Stepwise replacements in an antibody Fv against Snakin-1

The starting design was an antibody Fv modelled on Snakin-1, a cysteine-rich antimicrobial peptide of flowering plants.

Target sequence: MKLIKVASALESPGALQPTVDCGNECSRRCADAGVQDRCLKYCGICCRLCKCVPSGTYGNKHECACYRDKLSSKGKPKCP

Starting design: VH: QVQLQESGPGLVAPSQSLSITCTVSGFSLTDDHVNWVRQPPGKGLEWLGMINHGGNTKYNSALKSRLSISKDNSKSQVFLKMNSLHTDDTARYYCARKEPDGRTYWGQGTTVTVSS VL: DIVLTQSPASLSASVGETVTITCRASGNVFNLLAWYQQKQGKSPQLLVYYANKLFDGVPSRFSGSGSGTQYSLKINSLQPDDFGSYYCQHNFGRKTFGGGTKLEIK

Structure prediction before any mutation:
């Protein structure tokens, strides 16, 4: 029998850091969005790049500098 | 101090329109969402719709064709309009402020009776 | 739209007892689930938001739990002031309320 009860922390490269569930985080983040499909698309992109989604359904972008600072091709905030 | 106050007509005849004003203080309508909820006498709570900080709206699917929510940020007022009233629309109508984290603050509500 | 099935519809319990009210969602609401208390003739009062966070001033004998589609409100050591109606509400997209639970204290 194997010593794997905490194996996930031992198996994963960089496993000492929690992983972000971008699907779950973005579903929460986009709950009040005007255009939900678009919100989910960009939140997903930003979450995978930044490994962080601000708390709440909007605002709080100070919590995630990477997420706050990403810009679209039009120079506007990319992440919802 | 966050406050919300609903002001409505009290008594309205069937087939006419309902207009209710929610006047808010202690926060800016550009910062938070406002929700509308009603409760018929002796019954449960029913969400009607919301207007978000940016002015986008969502409505209860069953009532969408009769509802309109708007706001005037400079007057700190949110407006609910419901067309084609029926006696089943008799209820206490509330507005409620929702913060990003889900905290919610309610007005006292205003009673609207739809009757001939 | 997501339907919330709240149970029980009514409940009678004695002062000092512990009760649990449940709220089942027809789809995931991502912990965007609130619990309200409503006394007869009064506005709803927020008890719990984001599934398990107590609103300011709410006694710690109230607690929320759950995730995904299953949520609960627990009230320890019932007090006479706890009678009234309780509602769950989700805040994912088009919001809906549960059908309510009337709590009568014996």
């Amino acid at each position: 029998m194997k010593l794997i009860k905490v194996a996930s922390a031992l198996e994963s490269p960089g496993a000492l850091q929690p992983t972000v569930d971008c699907g779950n985080e973005c579903s929460r983040r986009c709950a009040d969005a005007g255009v939900q499909d678009r919100c989910l698309k960009y939140c997903g992109i930003c979450c995978r790049l930044c490994k962080c989604v601000p708390s709440g359904t909007y605002g709080n972008k100070h919590e995630c500098a990477c997420y706050r600072d990403k810009l679209s091709s039009k120079g506007k905030p990319k992440c919802p | 101090q966050v406050q919300l106050q609903e002001s409505g007509p009290g008594l309205v005849a069937p087939s006419q329109s309902l207009s209710i004003t929610c006047t808010v203080s202690g926060f800016s309508l550009t910062d938070d969402h406002v929700n509308w909820v009603r409760q018929p006498p002796g019954k449960g709570l029913e969400w009607l719709g919301m207007i978000n900080h940016g002015g986008n709206t969502k409505y209860n699917s069953a009532l969408k064709s009769r509802l309109s929510i708007s706001k005037d940020n400079s007057k700190s007022q949110v407006f609910l309009k419901m067309n084609s009233l029926h006696t089943d629309d008799t209820a206490r109508y509330y507005c409620a402020r929702k913060e990003p984290d889900g905290r919610t603050y309610w007005g006292q509500g205003t009673t609207v009776t739809v009757s001939s | 739209d997501i339907v919330l099935t709240q149970s029980p519809a009514s409940l009678s319990a004695s002062v000092g007892e512990t009760v649990t009210i449940t709220c089942r969602a027809s789809g995931n609401v991502f912990n965007l689930l609130a619990w309200y208390q409503q006394k007869q003739g009064k506005s709803p009062q927020l008890l719990v938001y984001y599934a398990n966070k107590l609103f300011d001033g709410v006694p710690s004998r109230f607690s929320g739990s759950g995730s995904g589609t299953q949520y609960s409100l627990k009230i320890n050591s019932l007090q006479p002031d706890d009678f009234g109606s309780y509602y769950c509400q989700h805040n994912f997209g088009r919001k809906t309320f549960g059908g309510g639970t009337k709590l009568e204290i014996k």

Binder residues are marked HC (heavy chain) or LC (light chain) and numbered sequentially along each chain. The Fv spanned three patches of the target. LC F30, L32, Y50 and F92 covered the helical face bearing target N24, S27 and R28. In the adjoining loop, target D32 formed a salt bridge with LC K95 and lay against HC H33 and M50, while LC G93 and HC K58 hydrogen-bonded to the backbone on either side. In another loop, target Y58 sat among HC D31, D32, H33, H53 and P100. All structures and outcomes here came from calculation, and none was measured at the bench.

Step 1 was LC F30Y/N31R, in CDR-L1. LC F30 had rested on target N24, S27 and R28, while LC N31 had no lasting contact. Predicted affinity was higher, and the pair became the running best. The tyrosine touched the same helix residues and the arginine made no steady contact, so the contacts did not explain the gain.

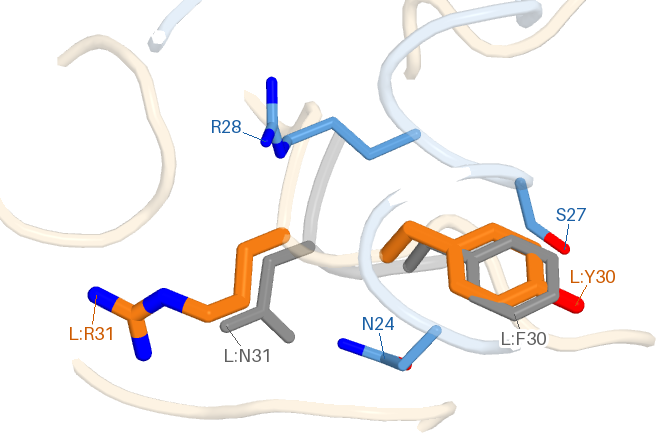
LC F30Y/N31R beside target N24, S27 and R28, with old side chains in gray, new ones in orange and target residues in blue. These views use one predicted model apiece and draw its polar contacts as dashes; a bond that most other predictions lack is treated as absent in the text.

Step 2 combined HC P100N in CDR-H3 with LC F92A in CDR-L3. The proline had leaned on target Y58 and shared a backbone hydrogen bond with T57, and the phenylalanine had covered target S27 and A31. Predicted affinity was about the same, so the running best stood. HC N100 lay against target G56 and Y58 and hydrogen-bonded to T57 and the loop backbone, while LC A92 only grazed target Q36. Neighboring hydrogen bonds shifted, including the loss of that between HC D32 and target Y58, so gains and losses may have cancelled.

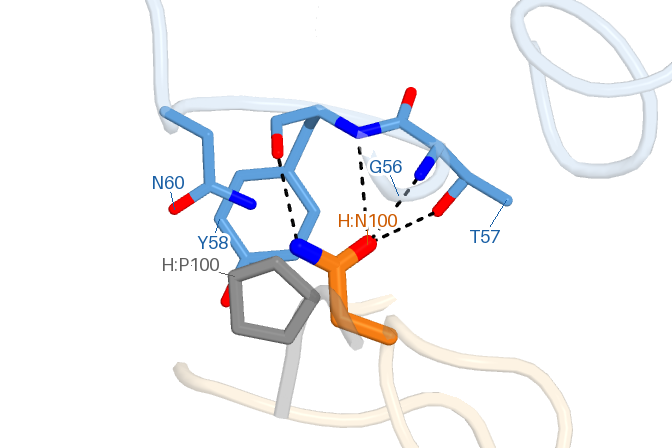
HC P100N with target G56, T57, Y58 and N60.

Step 3, LC Y30I, replaced the ring lying across target N24, S27 and R28. This was expected to reduce affinity greatly and was dropped. Isoleucine reached only target S27, and LC L32 and F92 lost touch with target T57 and A31, respectively. A branched, wholly nonpolar side chain probably fitted this polar helix face poorly.

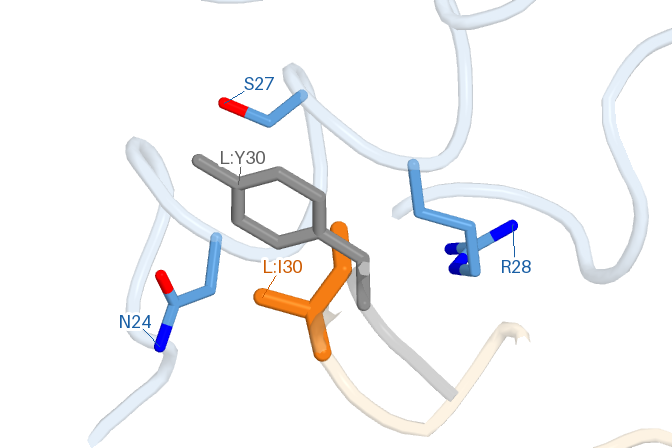
LC Y30I against target N24, S27 and R28.

Step 4 paired HC P100N with LC L32V. The proline had contacted target T57 and Y58, and the CDR-L1 leucine target R28 and T57. Predicted affinity was higher, and both replacements were carried forward. HC N100 again hydrogen-bonded to target T57 and the loop backbone, this time also keeping the backbone-to-backbone bond. LC V32 settled on target S27 and R28, and, as in step 2, HC H33 bonded to target T57 and HC K98 met target D32. The shorter valine may have left room around target T57 for the asparagine's amide, though neither replacement was tested alone.

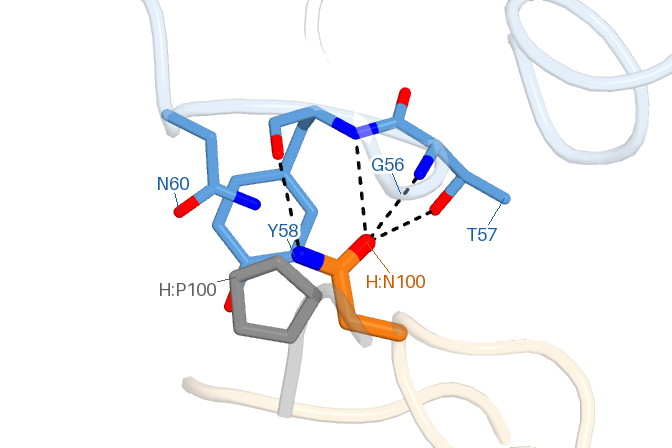
HC P100N beside the target loop residues G56, T57, Y58 and N60.

Step 5 made HC N100S and LC Y30F, altering the asparagine bonded to target T57 and Y58 and the tyrosine now lying on target G23, N24 and S27. Predicted affinity was much lower, and the pair was discarded. Phenylalanine kept the helix contacts, but serine retained only the backbone bond to target T57 and contact with Y58. The loss of the asparagine's other hydrogen bonds was the likelier cause, since serine is shorter and has fewer ways to bond.

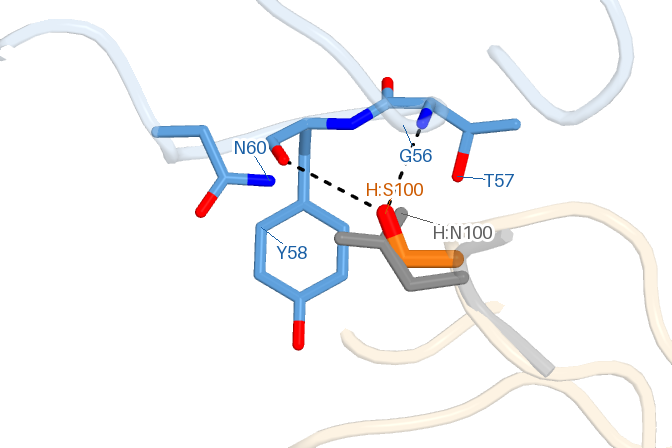
HC N100S near target G56, T57, Y58 and N60.

Step 6 was HC H53F, at a CDR-H2 histidine that flanked target Y58. The replacement was expected to reduce affinity and was not kept. Phenylalanine still touched target Y58, although HC H33 no longer did. The site may prefer a side chain with polar groups to a plain hydrocarbon ring.

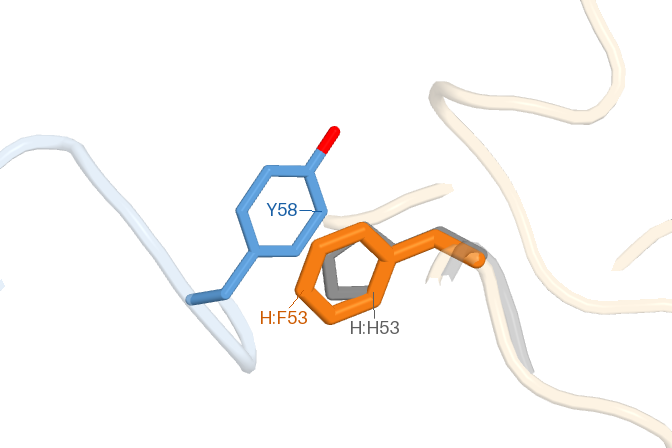
HC H53F next to target Y58.

Step 7 tried LC F92A alone, where the ring now met target A31 and Q36. Predicted affinity was higher, and the alanine joined the running best. It kept contact with target A31 and added nothing new, so the benefit may have been relief from crowding. The same replacement had brought no net gain as part of step 2, when LC L32 was still present, which suggested that its surroundings mattered.

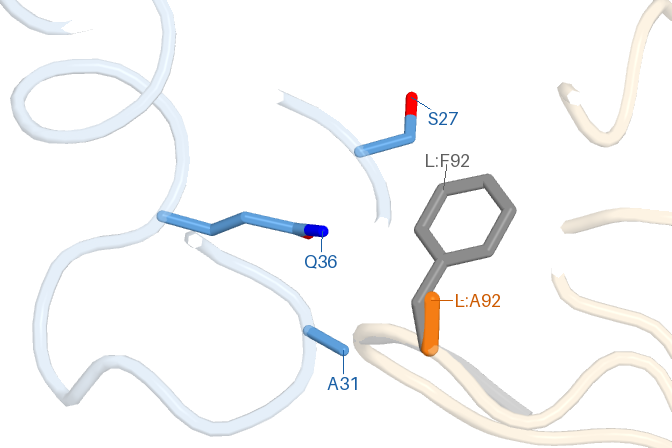
LC F92A with target S27, A31 and Q36.

Step 8, LC R31D, reversed the charge of a residue that had come to rest against target N24. Predicted affinity hardly moved, and the arginine stayed. Aspartate kept that contact and added a hydrogen bond to it, so neither the extra bond nor the sign of the charge seemed to count for much here.

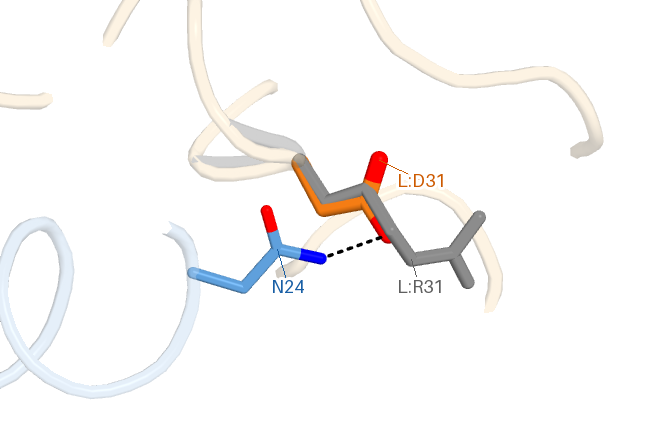
LC R31D beside target N24.

Step 9 joined HC D31S, in CDR-H1, to LC Y30S. The aspartate had bonded to target Y58 through its own backbone, and the tyrosine had covered target G23, N24 and S27. The pair was expected to leave affinity about level and was not adopted. HC S31 preserved the backbone bond, which needs no particular side chain. LC S30 touched target N24 and hydrogen-bonded to S27, perhaps making up for the missing ring in a way that isoleucine could not.

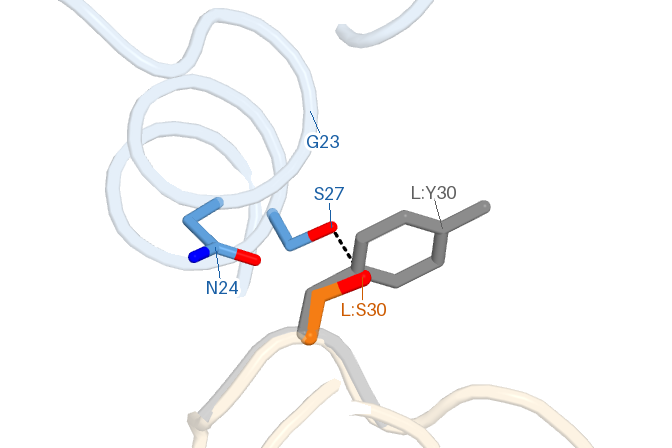
LC Y30S facing target G23, N24 and S27.

Step 10 introduced HC N100D and LC Y30Q. The asparagine had engaged target G56, T57 and Y58, and the tyrosine target G23, N24 and S27. Predicted affinity was far lower, and the running best was retained. The Fv could no longer be placed reliably on the target, so no new contacts could be read. Aspartate lacks the amide donor that can bond to backbone carbonyls, a plausible cause, but the glutamine may also have contributed.

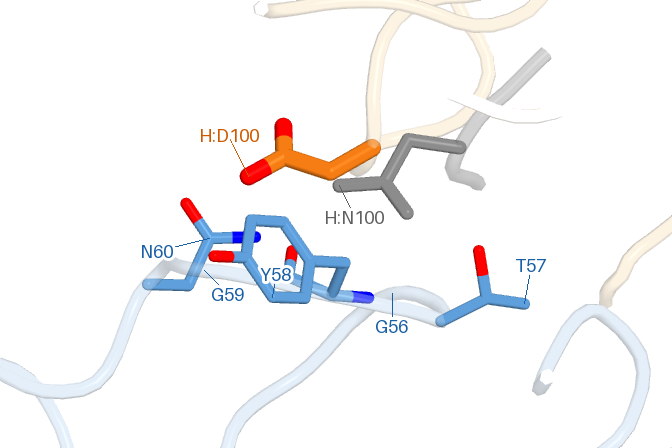
HC N100D with target G56, T57, Y58, G59 and N60.

Step 11 was LC N91P, at a CDR-L3 residue that only brushed target A31. Predicted affinity was essentially unchanged, and the asparagine remained. Proline made the same faint contact, while LC R31 lost touch with target N24. Neither contact appeared to carry much of the interface.

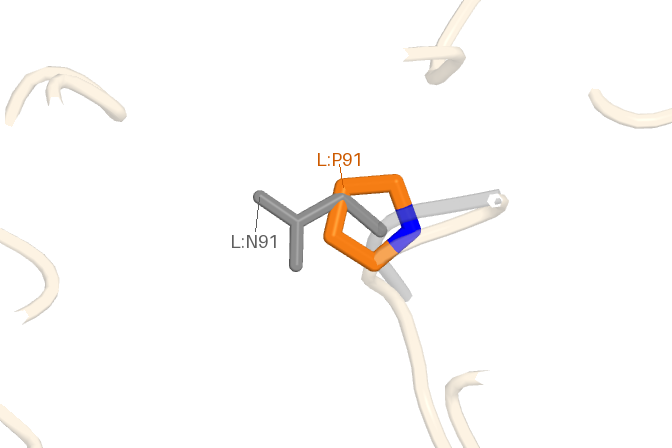
LC N91P, with no target residue close enough to be drawn.

Step 12 tested HC H33Y/N52H. The CDR-H1 histidine had touched target D32 and Y58 and hydrogen-bonded to T57, while the CDR-H2 asparagine bonded to the backbone of target D32. Together the replacements were expected to reduce affinity, and they were set aside. HC Y33 kept target D32 and T57 but lost Y58. HC H52 merely skimmed target D32 and G34, without the hydrogen bond, and HC N56 parted from target G34. The larger side chains probably fitted less well between the target loops, though their effects could not be separated.

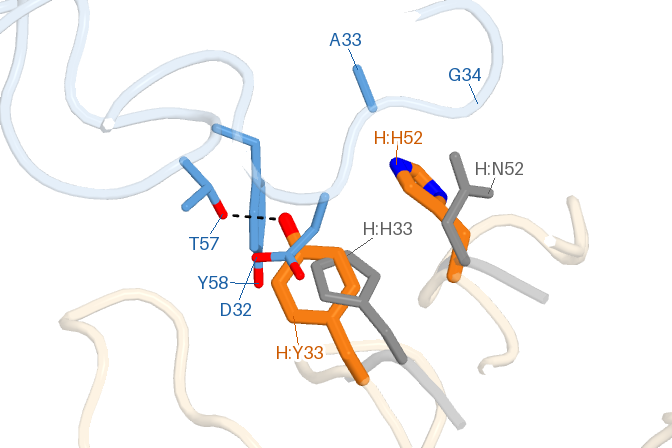
HC H33Y/N52H among target D32, A33, G34, T57 and Y58.

Step 13, HC N56R, changed a CDR-H2 residue lying against target G34. No clear shift in predicted affinity followed, and the running best stood. Arginine made the same contact, its extra length and charge apparently finding no partner.

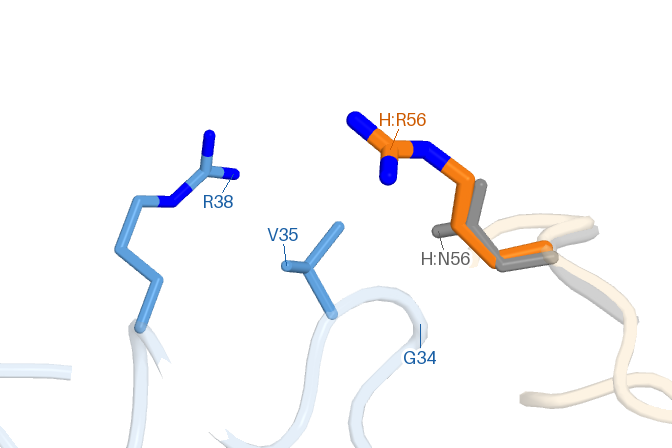
HC N56R near target G34, V35 and R38.

Step 14 returned to the histidine flanking target Y58 with HC H53R. Predicted affinity was similar, so the histidine was kept. Arginine touched target Y58, and HC H33 lost its contact with that ring, just as in step 6. That loss alone therefore could not explain the phenylalanine result, and a preference for polarity at HC 53 fitted both variants.

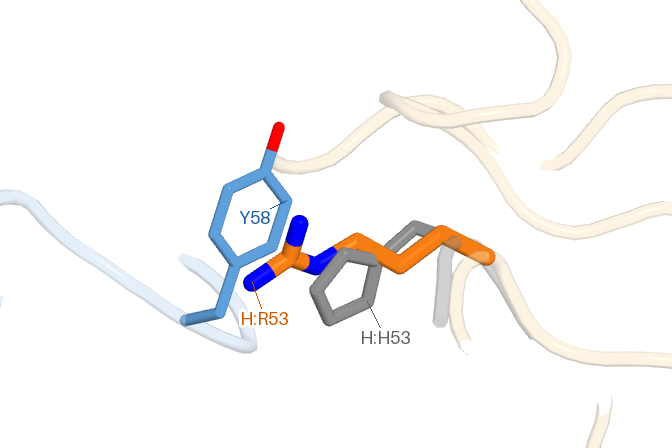
HC H53R next to target Y58.

Step 15 was LC Y30F/R31M. The tyrosine had lain along target G23, N24 and S27, and the arginine against target N24. The pair was expected neither to enhance nor to reduce affinity appreciably, and was not taken up. All of those contacts persisted. The hydroxyl thus looked dispensable, which pointed further to HC N100S as the source of the drop in step 5.

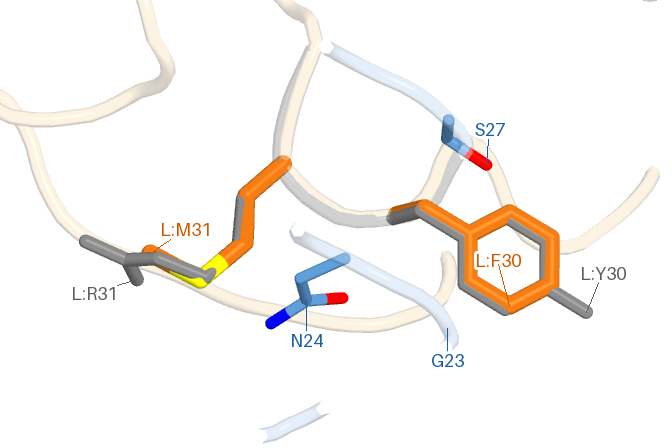
LC Y30F/R31M along target G23, N24 and S27.

Step 16, HC D32N, removed the charge from a CDR-H1 residue that by now scarcely reached target Y58. Predicted affinity stayed about the same, and the aspartate was retained. Asparagine was equally peripheral, suggesting that the charge contributed little.

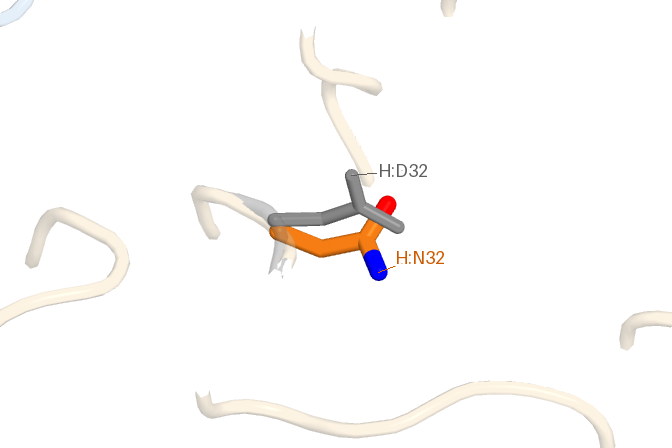
HC D32N, with no target residue near enough to be shown.

The overall best was the design from step 7, carrying HC P100N and LC F30Y/N31R/L32V/F92A. Its predicted affinity was much higher than that of the start, and its interface was modelled with confidence.

Final design: VH: QVQLQESGPGLVAPSQSLSITCTVSGFSLTDDHVNWVRQPPGKGLEWLGMINHGGNTKYNSALKSRLSISKDNSKSQVFLKMNSLHTDDTARYYCARKENDGRTYWGQGTTVTVSS VL: DIVLTQSPASLSASVGETVTITCRASGNVYRVLAWYQQKQGKSPQLLVYYANKLFDGVPSRFSGSGSGTQYSLKINSLQPDDFGSYYCQHNAGRKTFGGGTKLEIK

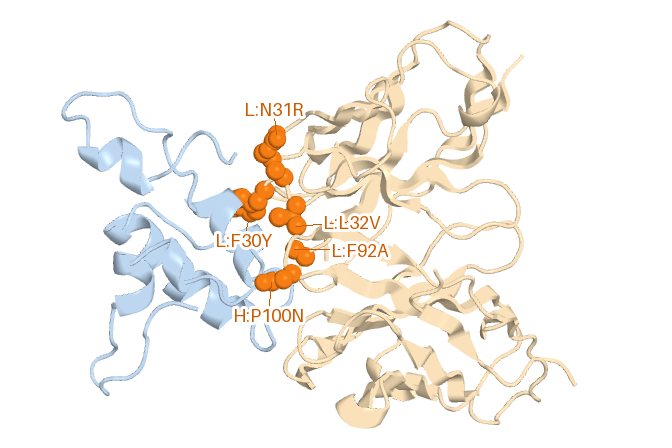
The whole final complex, with the target in pale blue, the binder in pale orange and side chains that differ from the start as orange spheres.

At the target loop from G56 to Y58, the predictions favored a neutral amide at HC 100 that could hydrogen-bond to the backbone, with histidine at HC 33 and a polar residue, histidine or arginine, at HC 53. In the favored design, target D32 was held by salt bridges from HC K98 and LC K95 and by a bond from HC N52 to its backbone, although the lysines were never varied. Along the target helix and at target A31, the predictions favored small side chains at LC 32 and 92, and a residue at LC 30 that still reached target N24, whether an aromatic ring or a hydrogen-bonding serine. HC 31, 32 and 56 and LC 31 and 91 tolerated the replacements tried. The predictions argued against isoleucine at LC 30 and phenylalanine at HC 53 and, on the evidence of paired replacements only, against serine or aspartate at HC 100 and added bulk at HC 33 and 52.